The target was NrdH-redoxin from Thalassomonas.

Target sequence: MNKSLVNSSLYLTAIALITLWSYNAQADERIHARGTYGNYSSFGVTDDLPVVVYTASWCDACTELMAFLQQQKVAFKAVDIGKDPAAARLLKAKHLRSLPVIIIKNTLLQGFSKSTVTRKLRELKPGKL

Starting minibinder sequence: NSIEQDERDNRELVERILRFLRRYSGGELPPALVRRAYNLIDVLLVARSAKQVRRIVKEFFRENGFEEGFDEFRPELERWLEERARRQ

The predicted pose of the binder on its target:
């Protein structure tokens, strides 16, 4: 076997691994600005109900979010953590301390940004928003 | 503060609420009411301001039939808020 060919293969493998690590690091940095990608079935998201919001009665931003979703005719499930101890424990276990917590399919958002929520909703229903 | 320190602070507030309600009611509290009070420890972790803490505690008093007692408890709530603010 030619030693030159083996060395070239090692360089290409190293470049690919470095490229993959750099790409993953950039994706991780964007999660803070755009929400967190993941599997949120434990929060109650299903294929038939891809929007779940965690709320409380004292949360003014939660009220605004729910009014916005209703205005946009988006079906959603609301979970009131003041009335559901298991929901409050889930948020504590996940270190989620800001309401509303908004699940849109595979995205978790903390806090209500109309522009961010609108963008994520369009990803569910391309061309209808 | 860490989430563990905030849990300890929230537990102290809940213990103050329960001591007040025992005095206010003149006896032992129903176990379900005590359990609902301890659930506030986790709920208070998502409070972002003293204003939200006041709303949470006031709503707890109201929802459990102690709405009139909240004004009497309020000075103790304000002391707890001041103590917590000095630690931050």

All structures and effects on binding described here were computed, not measured.

The first candidate carried D6E, in helix 1 of the binder, and ranked worse than the starting design, which remained the template. Glutamate kept the salt bridge that aspartate had made with target R97, but elsewhere binder E59 lost its hydrogen bond to target S57. Charge alone was evidently not enough, and the longer side chain may have shifted how the binder sat.

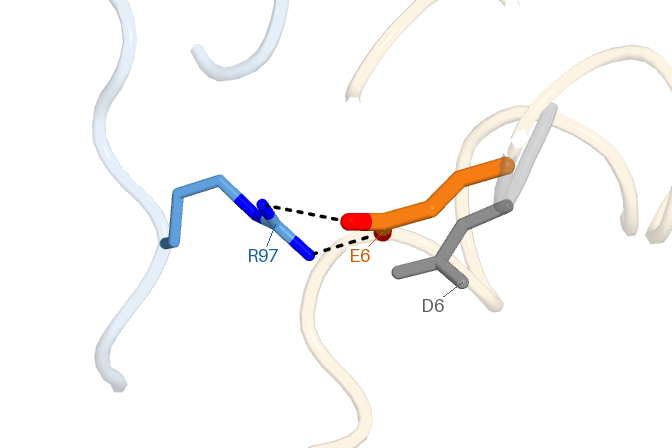
D6E beside target R97, with the old side chain in gray, the new one in orange and target residues in blue. These views use one predicted model apiece and draw its polar contacts as dashes; some don't hold up in repeat predictions, and the text doesn't count them.

Pairing V46Q in helix 2 with D71E in helix 4 was predicted to diminish binding. Binder V46 had packed against target I81, R97 and L99. Glutamine retained this packing and added a hydrogen bond to the backbone of target L96, while position 71 had no consistent contact with either residue. A polar amide may have been a poor match for these largely nonpolar neighbors, although the pair did not separate the two effects.

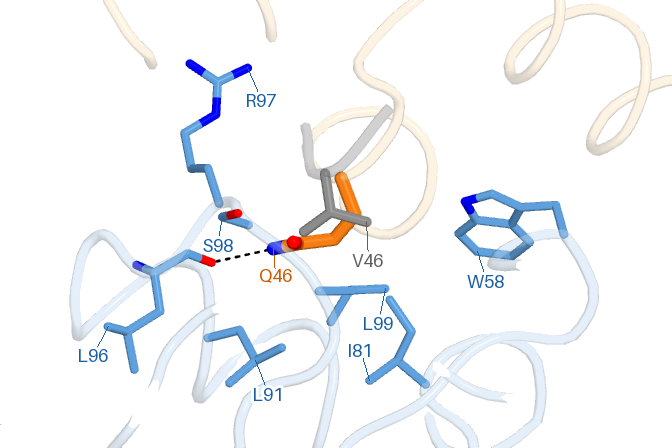
V46Q among target W58, I81, L91 and L96 to L99.

R48L, in the binder loop after helix 2, left the ranking essentially unchanged and was not retained. Arginine had only grazed target R97, S98 and L99, and leucine grazed R97 and S98. Binder V46 also lost its packing against target I81. Neither side chain at position 48 appeared to contribute much.

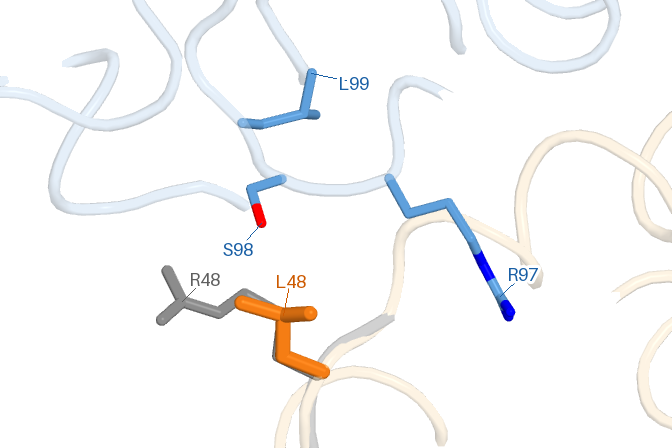
R48L near target R97, S98 and L99.

A candidate combining V46Q with V53I, in helix 3, ranked lower than the template. Glutamine again hydrogen bonded to the target L96 backbone and kept the valine's packing, this time also reaching target W58. Binder R48 gained a hydrogen bond to target S98, and position 53 stayed clear of the target. The additional contacts brought no net benefit.

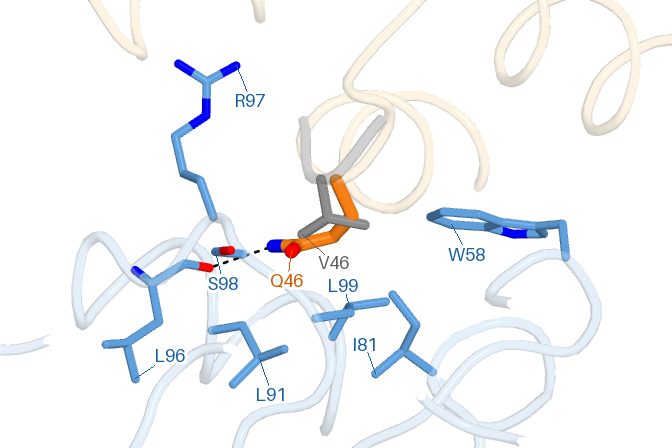
V46Q with target W58, I81, L91 and L96 to L99.

With I56T and E63R together in helix 3, the binder was less likely to bind, by the model. Threonine replaced the isoleucine's packing on target W58 with a hydrogen bond to it. Arginine gave up the glutamate's salt bridge with target K83 and bonded to the backbone of target G82. Binder residues 46 to 48 gained packing, but binder E59 lost its bond to target S57. Either the reduced nonpolar cover on the tryptophan or the charge reversal near the lysine could have been responsible.

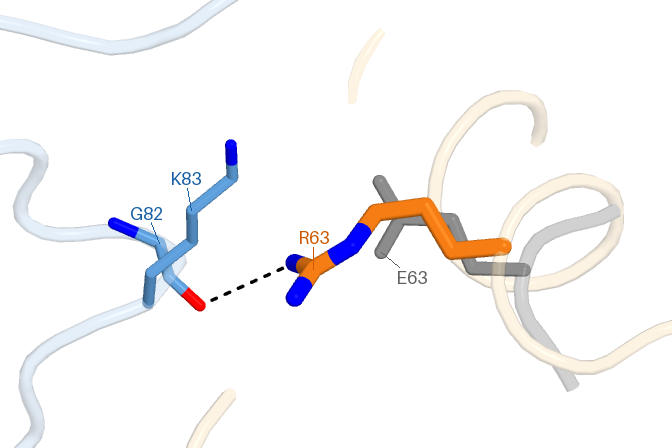
E63R near target G82 and K83.

R55K, also in helix 3, was predicted to diminish binding sharply. The arginine had packed on target W58, hydrogen bonded to its backbone and formed a salt bridge with target D60. With lysine, no reliable binding arrangement emerged. Since the charge was conserved, the result suggested a need for the flat guanidinium group, which can lie against a ring while donating hydrogen bonds in several directions.

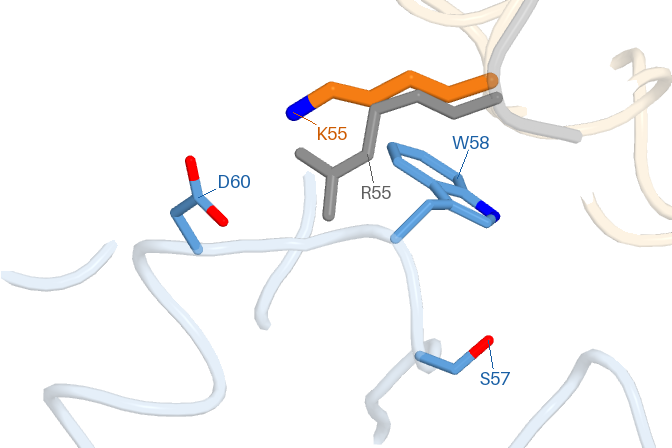
R55K beside target S57, W58 and D60.

V46Q alone ranked worse than the template. Packing on target I81, R97 and L99 persisted, the bond to the target L96 backbone reappeared, and binder R55 gained a hydrogen bond to the target S57 backbone. The glutamine was thus sufficient to lower the ranking without either earlier partner. Its hydrogen bond probably did not repay the cost of removing water from the amide.

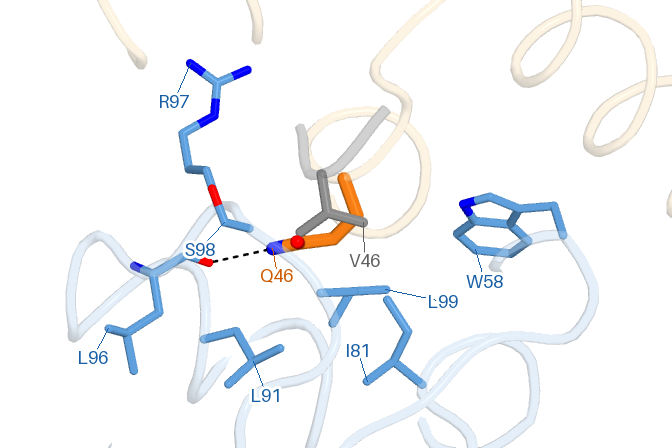
V46Q surrounded by target W58, I81, L91 and L96 to L99.

V46A made no appreciable difference to predicted binding, and the template kept its valine. Alanine packed against target W58 and L99, giving up the contacts with target I81 and R97. Tolerance of so small a residue suggested that valine had been gaining little from its extra bulk.

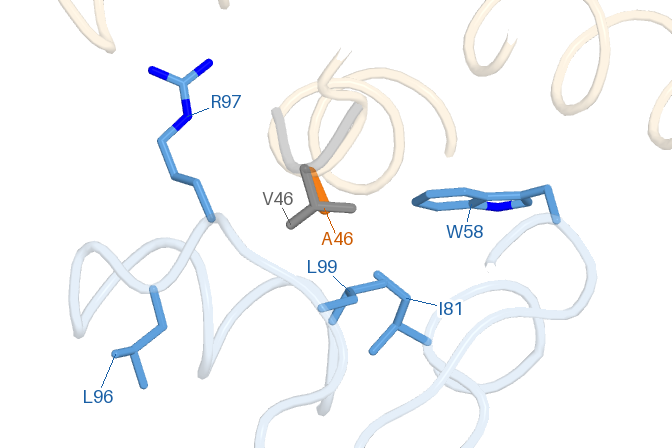
V46A among target W58, I81, L96, R97 and L99.

The V46D candidate was far less likely to bind, by the model, and could not be placed on the target with confidence. Aspartate would have put a charge where valine had met target I81 and L99. Burying a carboxylate is costly, and the nearby target R97 apparently did not compensate.

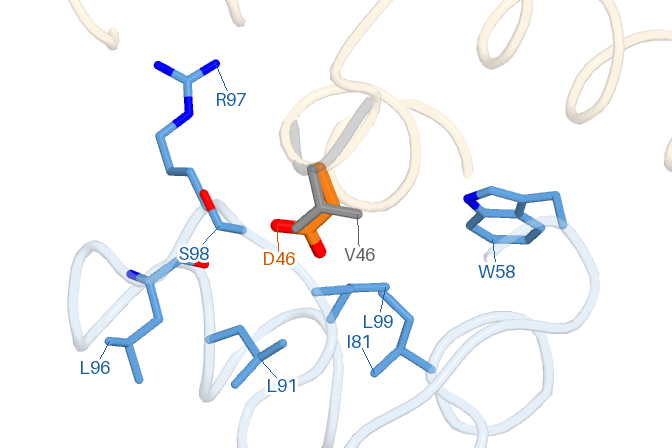
V46D laid onto the template's pose, with target W58, I81, L91 and L96 to L99.

In helix 1, D6Y ranked far lower than the template. It removed the carboxylate that had paired with target R97, and the modelled complex became uncertain. Considered with D6E, this suggested that the position favored both a negative charge and a short side chain.

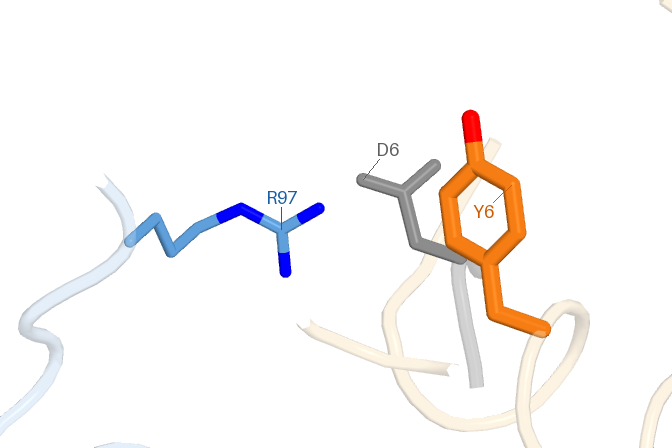
D6Y next to target R97.

E59D, in helix 3, ranked about level with the template and was not adopted. Glutamate had hydrogen bonded to target S57, whereas the shorter aspartate only brushed it. That bond therefore seemed dispensable, making its loss a doubtful explanation for the earlier results with D6E and the I56T and E63R pair.

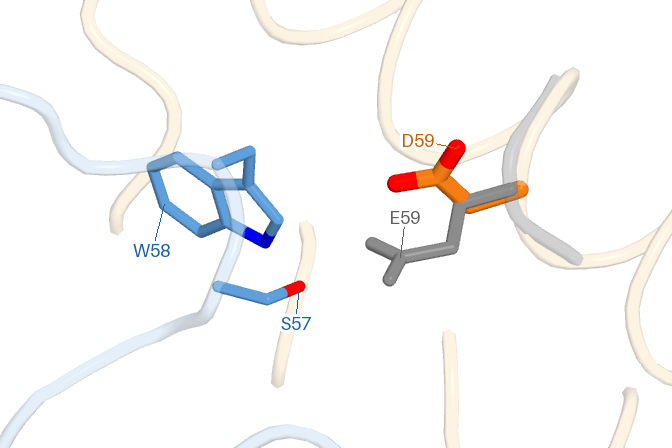
E59D near target S57 and W58.

I3R, near the start of helix 1, was predicted to diminish binding greatly. Isoleucine had made only glancing contact with target K92, H95 and R97, and the arginine candidate yielded no dependable complex. Repulsion from the target's lysine and arginine was a plausible cause.

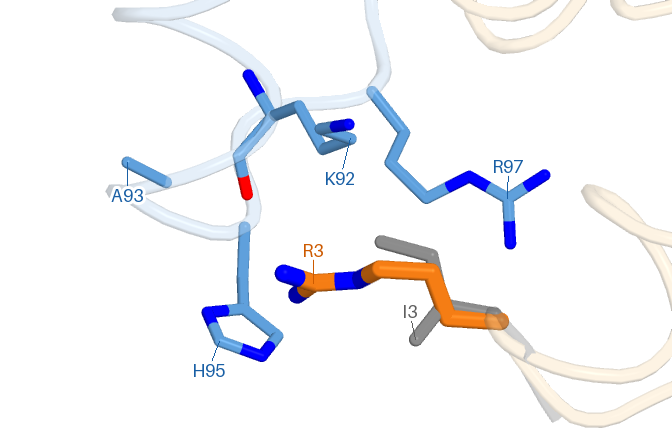
I3R laid onto the template's pose, with target K92, A93, H95 and R97.

The loop substitution R48Q ranked higher and became the new template. Like the arginine before it, glutamine lay at the fringe of the interface, lightly touching target R97 and S98, so the contacts did not explain the gain. Removing a positive charge near target R97 could not be the whole reason, because leucine had done so without benefit. The amide's capacity for hydrogen bonding may have mattered.

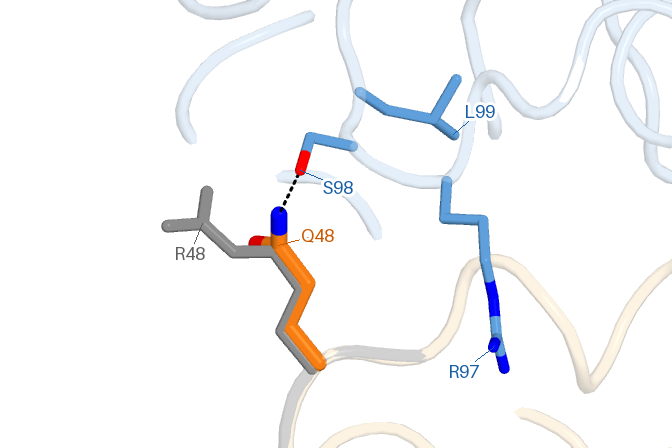
R48Q near target R97, S98 and L99.

On this template, I3M was predicted to boost binding and was carried forward. Isoleucine had scarcely reached target K92 and R97, whereas methionine packed against both and against target H95. Its flexible, unbranched side chain could presumably lie along the hydrocarbon portions of these residues without introducing the charge that arginine had brought.

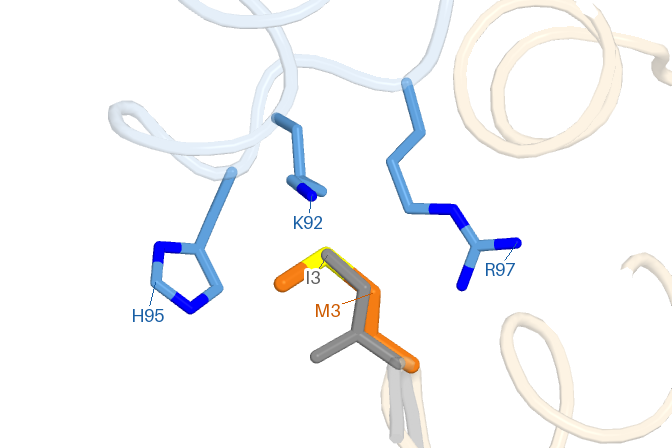
I3M with target K92, H95 and R97.

M3D at the same position ranked worse than the methionine template. Aspartate formed a hydrogen bond with target H95 and a salt bridge with target R97, but the methionine's packing was lost. Despite the complementary charge, polar contacts seemed to be worth less here than nonpolar cover, perhaps because water competed for them.

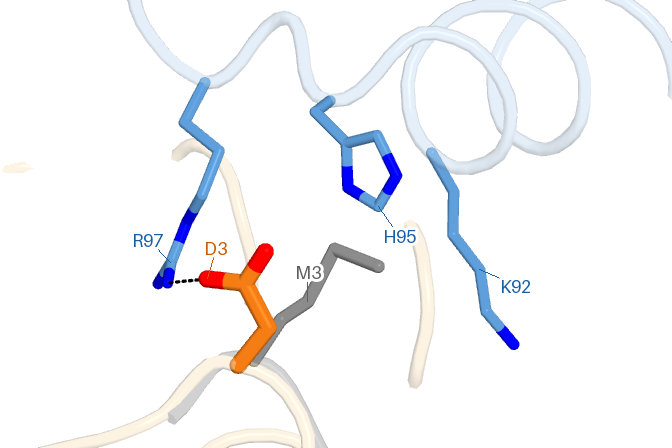
M3D with target K92, H95 and R97.

A candidate with V46M in helix 2 and F60L in helix 3 was more likely to bind, by the model, and both substitutions entered the template. In the preceding template, binder V46 had packed on target W58, I81, R97 and L99. Methionine left W58, kept the others and extended to target L91 and K92. Binder position 60 had no lasting target contact before or after. Fuller nonpolar packing by methionine was a reasonable explanation, but neither substitution was tested alone, and F60L could have acted through the binder's own fold.

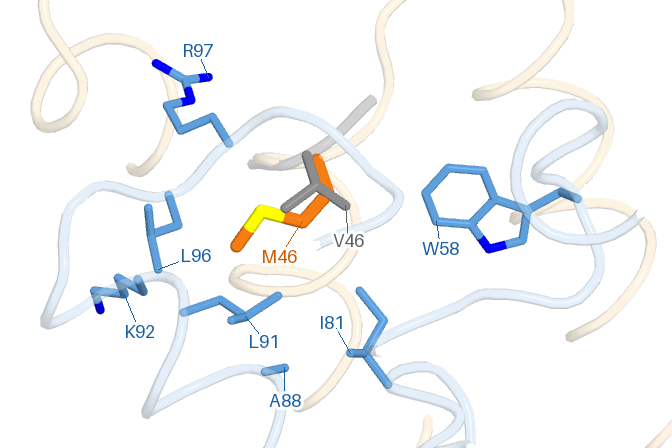
V46M among target W58, I81, A88, L91, K92, L96 and R97.

Q48L ranked far worse, and the glutamine was kept. In the current template, binder Q48 hydrogen bonded to the backbone of target R97, whereas leucine packed on target W58. Binder R36 and N39 gained bonds to the target backbone around I81 and G82. Meanwhile, binder M3 lost target K92, binder M46 lost target L91, and the salt bridge from binder D6 to target R97 broke. These changes suggested that the binder had shifted without the glutamine's anchoring bond. Leucine had been harmless earlier, when it replaced an arginine that made no such bond.

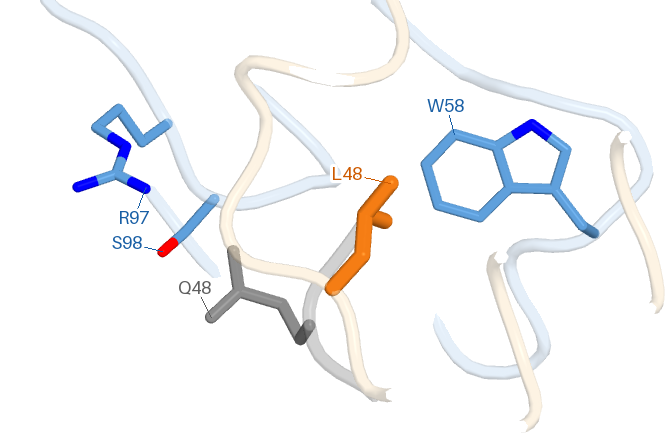
Q48L near target W58, R97 and S98.

M46Y was predicted to diminish binding and was not retained. Tyrosine packed against target I81, L91, L96, R97 and L99, and hydrogen bonded with target W58 and the backbones of target K92 and L96. Binder Q52 also gained a bond to the target W58 backbone. However, binder L45 and Q48 both lost their bonds to the target R97 backbone, and binder D42 no longer packed on target A88. The rigid ring may have been too bulky to fit without displacing its neighbors.

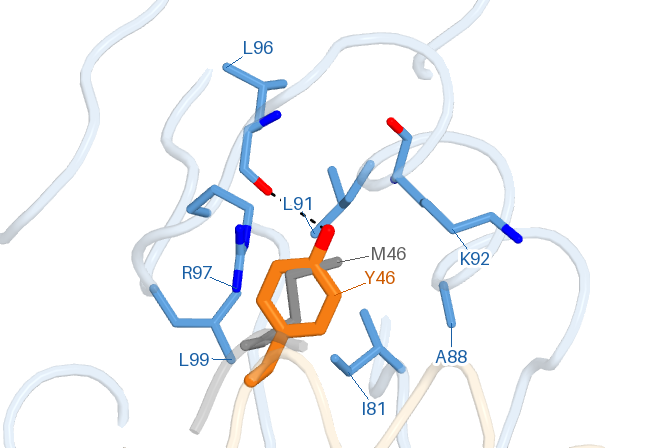
M46Y among target I81, A88, L91, K92, L96, R97 and L99.

The best design overall carried I3M, V46M, R48Q and F60L. It ranked far better than the starting design, and its interface was predicted with confidence.

Final sequence: NSMEQDERDNRELVERILRFLRRYSGGELPPALVRRAYNLIDVLLMAQSAKQVRRIVKELFRENGFEEGFDEFRPELERWLEERARRQ

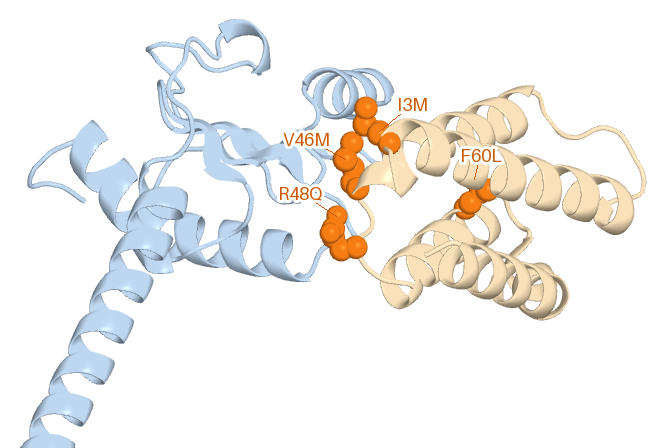
The final complex, with the target in pale blue, the binder in pale orange and the side chains that differ from the start as orange spheres.

Taken together, the predictions favored a flexible nonpolar residue at binder position 46, reaching into the patch formed by target I81, L91, K92, R97 and L99. Methionine, introduced alongside F60L, served best. Alanine was tolerated, while glutamine, tyrosine and especially aspartate were disfavored.

Around the target's basic K92 and R97, the model preferred methionine at binder position 3 for packing, a short acidic residue at position 6 for a salt bridge, and glutamine at position 48 for a bond to the target backbone. Binder E7 and D42 paired with target K92, and binder L45 bonded to the target R97 backbone, although these positions were never varied. At target W58 and D60, the predictions called for arginine at binder position 55, accompanied by packing on the tryptophan from binder V43, Q52 and I56. Position 59 accepted either acidic residue.

The changes to avoid, by the model, were a positive charge at binder position 3, a buried charge at 46, tyrosine at 6, lysine at 55 and leucine in place of the bonded glutamine at 48. Added hydrogen bonds were generally not favored when they buried a polar group or came at the expense of existing packing.